Client: What is the target, and where does the binder sit?

Consultant: It is an unannotated protein, possibly a single domain, from an unclassified Lentimonas. The site is mostly helical, with a patch of alanine and valine bordered by lysines and glutamates. Every structure here is predicted, and every verdict on binding is computed from those structures rather than measured.

Client: The target sequence is: MCFSASADEHGHEHEDTPLAEEMSAMGKPFKMLSRTFKKTPDPAKNAEYVAWAETFLKHTKLSAQYTPALVEKLEPAEQKKMEAAYQVAIKESVKTAEQLVVALKAEDYATAKKLLADLNSQKKKGHGKFQEDED

The starting nanobody, numbered sequentially along its chain, is: QVQLQESGGGLVQPGGSLRLSCAASGRTISNYDMSWFRQAPGKEREFVAVAWSIANGTFYADSVQGRFTVSRDDAKNTVYLQMNSLKPEDTAVYYCAIDLLYRGSKPKYYWGQGTQVTVSS

Co-folded model of the target and the binder:
Amino acid sequence: MCFSASADEHGHEHEDTPLAEEMSAMGKPFKMLSRTFKKTPDPAKNAEYVAWAETFLKHTKLSAQYTPALVEKLEPAEQKKMEAAYQVAIKESVKTAEQLVVALKAEDYATAKKLLADLNSQKKKGHGKFQEDED
Amino acid sequence: QVQLQESGGGLVQPGGSLRLSCAASGRTISNYDMSWFRQAPGKEREFVAVAWSIANGTFYADSVQGRFTVSRDDAKNTVYLQMNSLKPEDTAVYYCAIDLLYRGSKPKYYWGQGTQVTVSS
């Protein structure tokens, strides 16, 4: 899941990392799905839900190719550990997103809602672990 | 205030096994990384293993990879270290630690009291 929230990247006059770009691209589809599943989803719009989930999955998979910017700022003993933690976390999110696409294609909205909650939990934990200091 | 209590240390012959436990109280561990460190006489404290709060992930120091297994039971608020194929070089006081930081700063550890592991003939 995104470890730099897309909204937090605005206003900086600097080089964006490829990982930050992928996390930004995940933000809108995740937001739209989350808003939809706080209410009763409309099956007539299911193609939209699938498209959002597929977009989210695509960018989550692409994120696995990169390392969080935080890593290079850590002491060397911590860098290897943080890289490994990131790979574990992103792989979990890829799997959950794959399951979400499957559930939405089947119009299994109860399962989709649970998987979105799982992704939200993964996002919160990732922000806590992989995001640079905000204080 | 979090409190960590290690147990399970002792004297064991080379090649033997021990299982350490670390019971946490005062704070639920489910959202925090739980680590094991060790300190041999005259040496600096060194990292052994971590059970991350994310995805049931674990990570090990090279010196113990394949011989030690860290695990956690969040329902029991406890973390474990299974130590197999023990060597005299594993002799140390073993400390449980909880990393209380929420963001990408350096870890901020709270430490247990430690439990002695001695591997000797």
């Amino acid at each position: 899941m995104c470890f730099s929230a897309s909204a937090d990247e605005h206003g900086h006059e600097h080089e964006d990392t490829p990982l930050a770009e992928e996390m930004s691209a995940m933000g809108k589809p995740f937001k739209m799905l989350s808003r939809t599943f706080k209410k009763t989803p409309d099956p007539a719009k299911n193609a939209e839900y699938v498209a959002w989930a597929e977009t989210f999955l695509k960018h989550t998979k692409l994120s696995a190719q990169y390392t969080p910017a935080l890593v290079e700022k850590l002491e060397p003993a911590e860098q290897k550990k943080m890289e490994a933690a990131y790979q574990v976390a992103i792989k979990e999110s890829v799997k959950t997103a794959e399951q979400l696409v499957v559930a939405l294609k089947a119009e299994d909205y109860a399962t989709a809602k649970k998987l979105l909650a799982d992704l939200n939990s993964q996002k919160k934990k990732g922000h806590g672990k992989f995001q640079e200091d905000e204080d | 205030q979090v409190q960590l209590q290690e147990s399970g240390g002792g004297l064991v012959q080379p090649g033997g096994s021990l299982r350490l436990s670390c019971a946490a109280s005062g704070r639920t561990i489910s959202n925090y990384d739980m680590s094991w460190f060790r300190q041999a006489p005259g040496k600096e404290r060194e990292f052994v293993a971590v059970a991350w709060s994310i995805a049931n992930g674990t990570f090990y120091a090279d010196s113990v990879q394949g011989r030690f297994t860290v695990s956690r039971d969040d329902a029991k608020n406890t973390v474990y270290l299974q130590m197999n194929s023990l060597k005299p070089e594993d002799t140390a006081v073993y400390y449980c630690a909880i990393d209380l930081l929420y963001r990408g700063s350096k870890p901020k550890y709270y430490w247990g009291q430690g439990t002695q592991v001695t591997v000797s003939s």

How do they meet?

Consultant: The binder's CDR2 packs against the helices through Trp52, Ile54, Ala55 and Phe59, alongside framework Phe47. Binder Asp33 and Asp62 form salt bridges with target Lys129 and Lys80, respectively. This design is our first baseline.

Client: In CDR3, Tyr102 grazes target Gly128 and Lys129. Should p.Tyr102Val be considered a downgrade?

Consultant: No, it is predicted to be essentially a lateral move, so the baseline stays. Valine grazes the same residues, although binder Ile54 loses its packing against target Ala85. The aromatic ring probably contributes little.

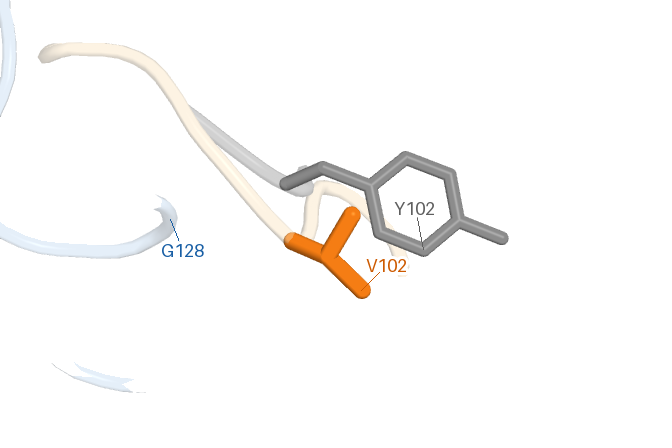
The p.Tyr102Val mutation near target Gly128, with the old side chain gray, the new one orange and the target blue. In every panel, a dashed line is a polar contact in that particular model; the discussion ignores those that don't recur across predictions.

Client: Phe59 rests against target Lys80, Lys81 and Ala84. In CDR3, Gly104 brushes target residues including Leu74 and Lys129, and Ser105 hydrogen-bonds to target Asp133. Does combining p.Phe59Val, p.Gly104Asp and p.Ser105Asn help, hurt or do neither?

Consultant: It hurts badly in the prediction, and no reliable binding pose emerges. Lost aromatic packing or a disturbed CDR3 could be responsible, but this mutant cannot separate them.

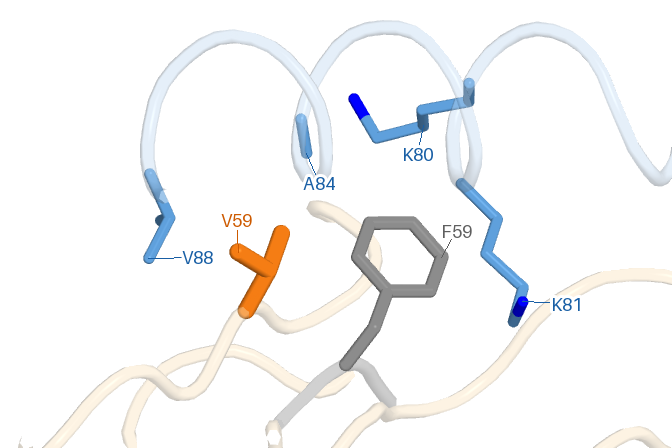
The p.Phe59Val mutation with target Lys80, Lys81, Ala84 and Val88.

Client: Pro107 in CDR3 has no consistent target contact. Could p.Pro107Glu boost binding?

Consultant: No, it is predicted to reduce binding. Glutamate finds no steady partner either, so the contacts do not explain the drop.

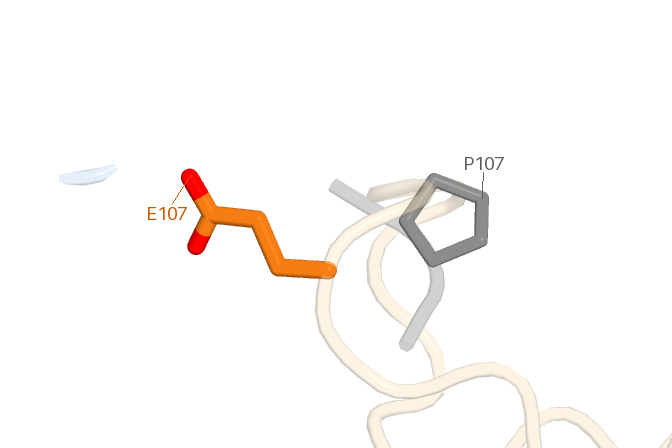
The p.Pro107Glu mutation, with the old binder overlaid on the new pose and no target residue close enough to draw.

Client: True or false: p.Pro107Val, replacing that same proline, would raise affinity.

Consultant: False; predicted affinity stays about level. Valine makes no lasting contact. Elsewhere, binder Arg103 gains a salt bridge with target Asp133, and binder Gly104 a backbone hydrogen bond with target Lys129, without net benefit. Proline seems dispensable, so glutamate's charge may be its problem.

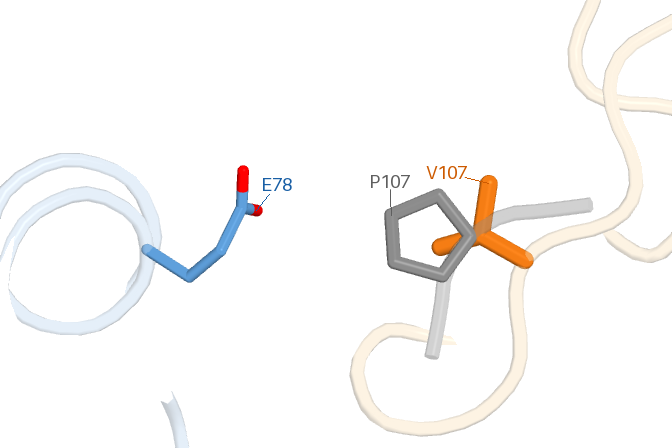
The p.Pro107Val mutation near target Glu78.

Client: Back to Phe59, lying against target Lys80, Lys81 and Ala84. Is p.Phe59Glu a downgrade?

Consultant: Yes, a large predicted one, with no dependable pose. An acid beside lysines might look attractive, but lysine also has a long hydrocarbon stem. The ring probably covers those stems and the alanine in a way glutamate cannot.

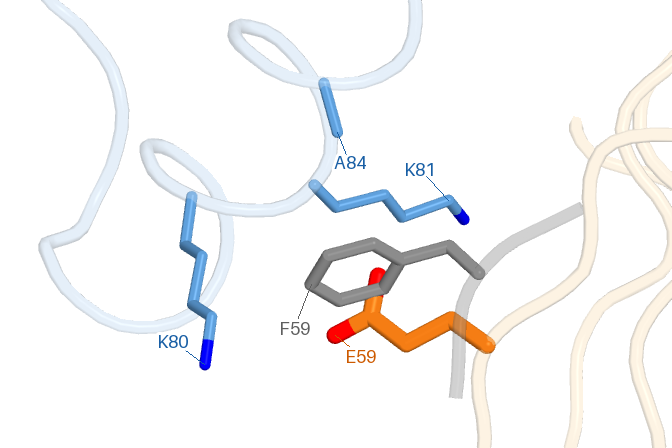
The p.Phe59Glu mutation with target Lys80, Lys81 and Ala84.

Client: Gly57 in CDR2 just reaches target Val88. How would you rate p.Gly57Leu?

Consultant: It is predicted to hurt severely, leaving the binder without a convincing placement. Leucine may be too bulky for the space beside the helix.

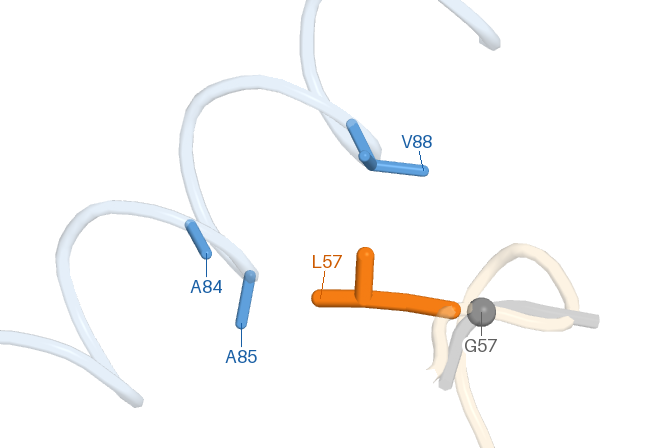
The p.Gly57Leu mutation with target Ala84, Ala85 and Val88.

Client: Trp52 lies against target Lys81, Ala84 and Ala85, Gly57 skims target Val88, and CDR3's Leu100 has no stable contact. Could p.Trp52Phe, p.Gly57Ala and p.Leu100Arg together boost binding?

Consultant: No, predicted binding falls sharply, and the complex has no trustworthy arrangement. A smaller ring, an added methyl and a new charge arrive together, so none can take the blame alone.

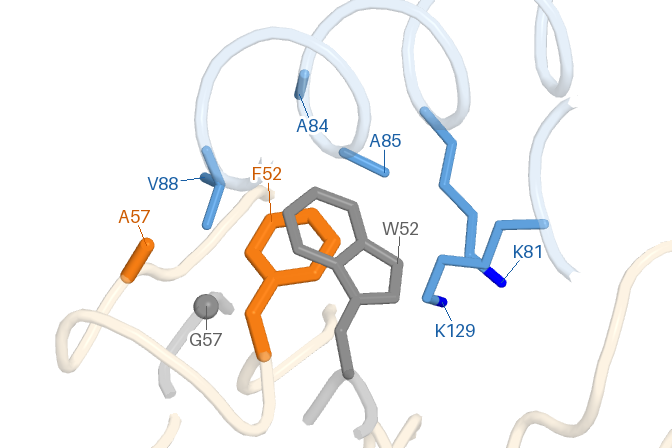
The p.Trp52Phe and p.Gly57Ala mutations with target Lys81, Ala84, Ala85, Val88 and Lys129.

Client: Ala55 sits against target Glu92. True or false: p.Ala55Trp would raise affinity.

Consultant: False; computed affinity goes down. Tryptophan reaches target Ala89, Glu92, Lys125, Lys129 and Phe130, and binder Tyr109 gains a hydrogen bond to target Lys81. However, Trp52 loses its packing on target Lys81, and Ile54 on target Ala85 and Ala89. The large ring seems to gain contacts by displacing its neighbours.

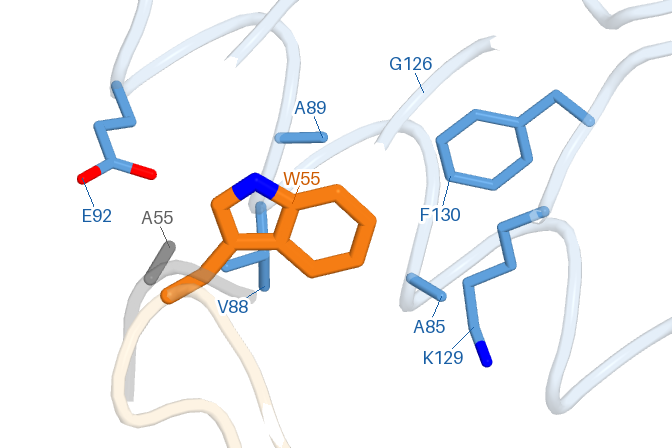
The p.Ala55Trp mutation amid target residues including Ala89, Glu92, Lys129 and Phe130.

Client: Is p.Trp52Phe alone a downgrade, given that tryptophan touches target Lys81, Ala84 and Ala85?

Consultant: No, the prediction is roughly a tie. Phenylalanine keeps both alanines but lets go of Lys81, which gains a hydrogen bond from binder Tyr109. The binder also loses its Asp62 salt bridge and Ile54's packing on target Ala85. A smaller aromatic appears sufficient, so this mutation alone does not explain the triple mutant's decline.

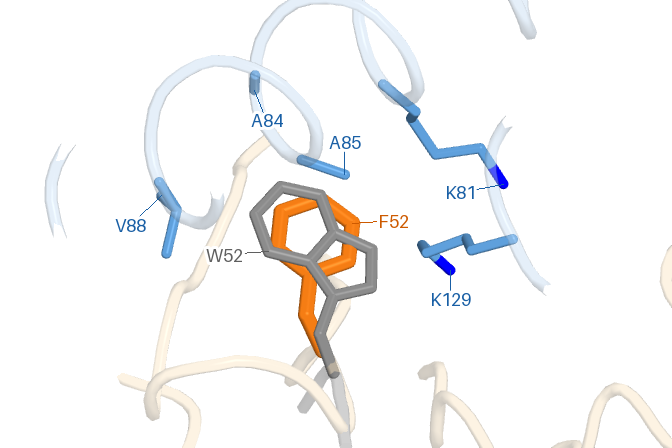
The p.Trp52Phe mutation with target Lys81, Ala84, Ala85, Val88 and Lys129.

Client: Ile54 contacts target Ala85, Ala89, Lys125 and Lys129. Is p.Ile54Val helpful, harmful or neutral?

Consultant: Neutral, as modelled. Valine retains all but Ala85. The binder's Asp62 salt bridge disappears, while its Ala55 picks up target Val88 and its Arg103 pairs with target Asp133. These shifts may offset one another.

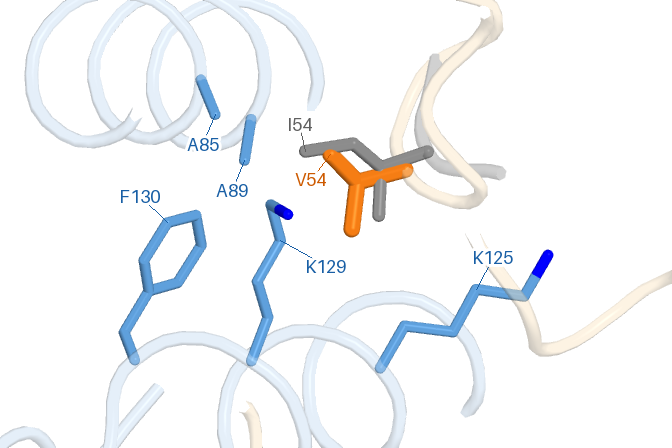
The p.Ile54Val mutation with target Ala85, Ala89, Lys125, Lys129 and Phe130.

Client: Could p.Ala55Gln boost binding where alanine meets target Glu92?

Consultant: No, it is expected to weaken binding greatly, and no credible pose remains. A flexible polar side chain may be poorly suited to the nonpolar patch around target Val88. Size alone seems insufficient as an explanation, since tryptophan does less harm.

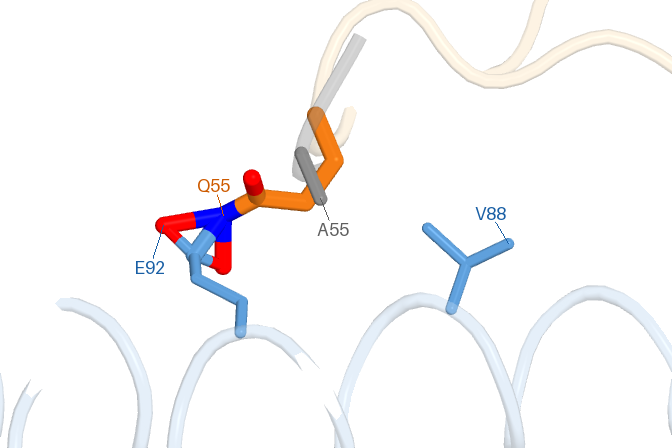
The p.Ala55Gln mutation with target Val88 and Glu92.

Client: The baseline is still the starting design, with Ala55 against target Glu92. True or false: p.Ala55Pro would raise affinity.

Consultant: True, predicted affinity goes up, and this mutant becomes the baseline. Proline trades Glu92 for target Ala85, Val88, Ala89 and Lys129. Binder Ile54 releases both alanines but gains a backbone hydrogen bond to Lys129. Binder Trp52 reaches Val88, and binder Tyr109 hydrogen-bonds to target Glu78. The compact, nonpolar ring probably fits this shallow patch, and may also steady the loop.

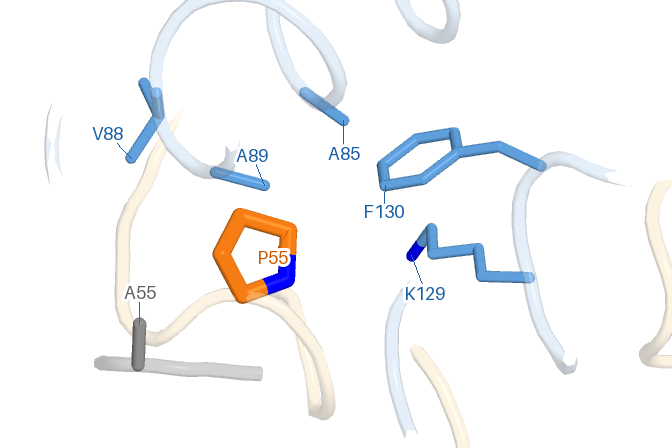
The p.Ala55Pro mutation with target Ala85, Val88, Ala89 and Lys129, the old binder overlaid on the new pose.

Client: In this baseline, CDR3's Tyr109 lies against target Glu78 and hydrogen-bonds to both it and target Lys81. Would p.Tyr109Asn be a step down?

Consultant: Yes, a steep one by prediction, with no well-defined pose. Asparagine can form hydrogen bonds, but it probably lacks the reach and packing surface to replace tyrosine.

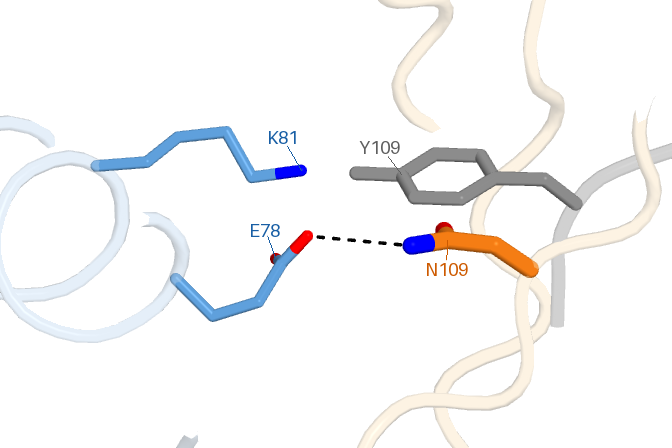
The p.Tyr109Asn mutation with target Glu78 and Lys81.

Client: Target Lys129 forms a salt bridge with CDR1's Asp33 and a backbone hydrogen bond with binder Gly104, while Tyr109 holds target Glu78 and Lys81. How do you rate p.Asp33Arg, p.Gly104Lys and p.Tyr109Val together?

Consultant: They hurt predicted binding heavily, and the binder's placement becomes uncertain. Positive charges near Lys129 could repel it, and valine cannot make tyrosine's side-chain hydrogen bonds. Their separate effects are unresolved.

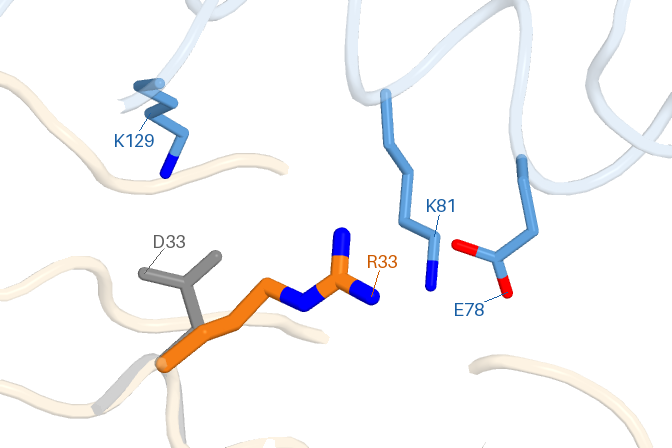
The p.Asp33Arg mutation with target Glu78, Lys81 and Lys129, the mutant overlaid on the earlier design's pose.

Client: Could p.Tyr109Asp strengthen binding where tyrosine links target Glu78 and Lys81?

Consultant: No, modelled binding is far weaker. Aspartate keeps no consistent contact with the target. Like asparagine, it is probably too short, and Glu78 may repel it as well.

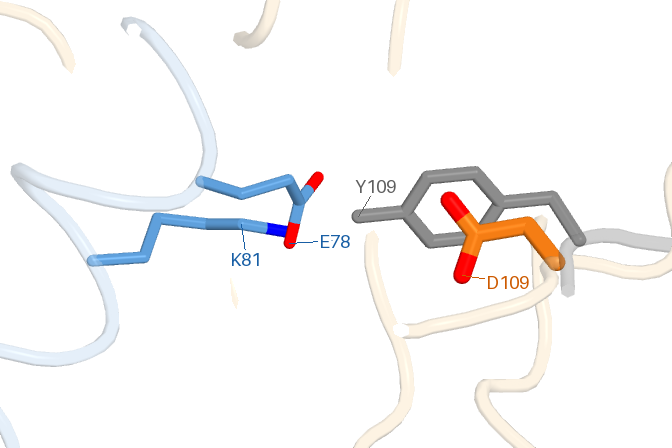
The p.Tyr109Asp mutation with target Glu78 and Lys81.

Client: Gly57 now has no steady contact, Tyr102 grazes target Gly128, and CDR3's Lys106 brushes target Leu74. True or false: p.Gly57Ala, p.Tyr102Val and p.Lys106Glu together would raise affinity.

Consultant: True, computed affinity rises, and all three enter the baseline. Glu106 packs against target Leu74 and Glu75 and hydrogen-bonds to the latter's backbone, despite their like charges. Ala57 lightly touches target Val88, and Val102 skims target Gly128 and Lys129. Binder Trp52 loses its packing on Val88, and Pro55 on Lys129. The new grip on the target loop is a plausible cause, but no mutant isolates it.

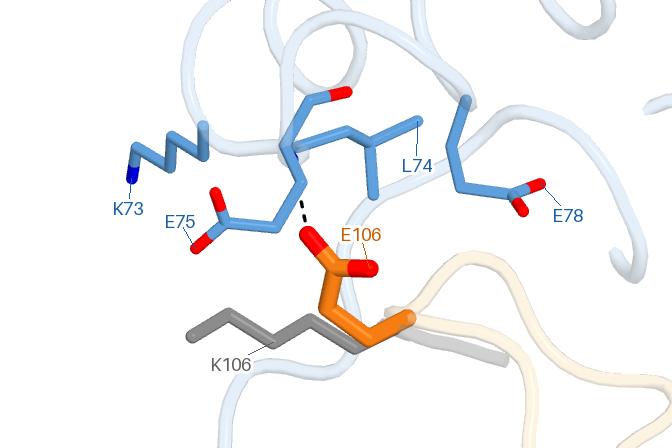
The p.Lys106Glu mutation with target Lys73, Leu74, Glu75 and Glu78.

Client: Ile54 now rests on target Lys125 and Lys129, with a backbone hydrogen bond to the latter. Should p.Ile54Tyr count as a downgrade?

Consultant: No, it is a predicted upgrade and is carried forward. Tyrosine packs against target Ala89 and Lys125 and keeps the backbone bond, while binder Pro55 takes over the packing on Lys129. The longer ring may span the gap between Ala89 and Lys125 better in this proline-containing loop.

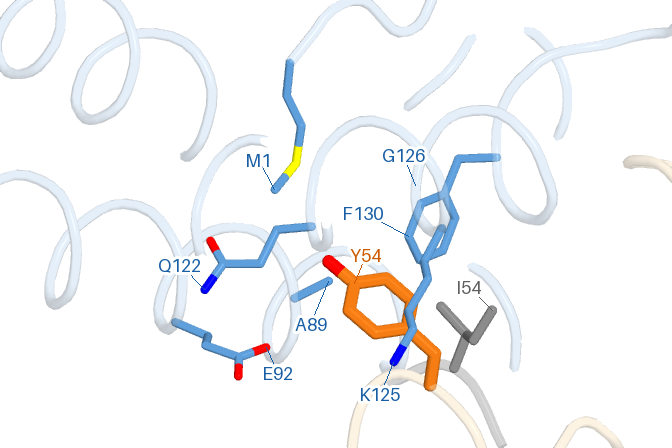
The p.Ile54Tyr mutation amid target residues including Ala89, Glu92, Gln122 and Lys125.

Client: Which design is best overall?

Consultant: The one combining p.Ile54Tyr, p.Ala55Pro, p.Gly57Ala, p.Tyr102Val and p.Lys106Glu. It is predicted to bind far better than the start, with a confidently modelled interface. Its sequence is: QVQLQESGGGLVQPGGSLRLSCAASGRTISNYDMSWFRQAPGKEREFVAVAWSYPNATFYADSVQGRFTVSRDDAKNTVYLQMNSLKPEDTAVYYCAIDLLVRGSEPKYYWGQGTQVTVSS

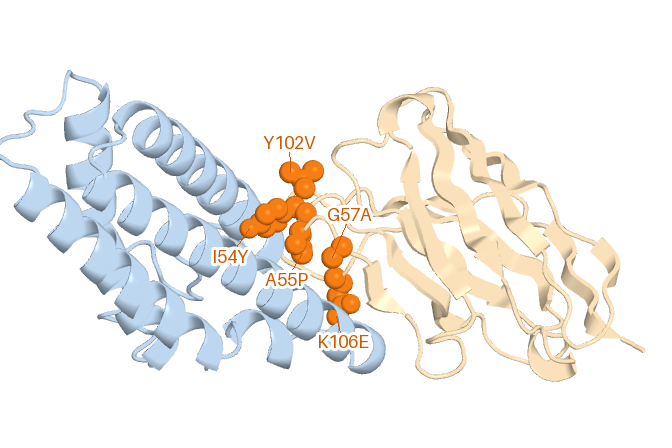
The whole final complex, with the target pale blue, the binder pale orange and side chains that differ from the start as orange spheres.

Client: What does this target want from a binder?

Consultant: The predictions favor a largely nonpolar CDR2 over target Ala84, Ala85, Val88 and Ala89 and the neighbouring lysine stems. On the binder, that means compact proline at 55, tyrosine beside it at 54, phenylalanine at 59, an aromatic at 52 and something small at 57.

Around that core, they favor binder Tyr109 reaching target Glu78 and Lys81. The best design also keeps the Asp33 and Asp62 salt bridges and sets Glu106 against target Leu74 and Glu75, although none of those three positions is tested alone.

They disfavor glutamate at 59 or 107, leucine at 57, glutamine or tryptophan at 55, and short polar residues at 109. Neither extra contacts nor an acid near the target's lysines guarantees better predicted binding, especially when existing packing is lost.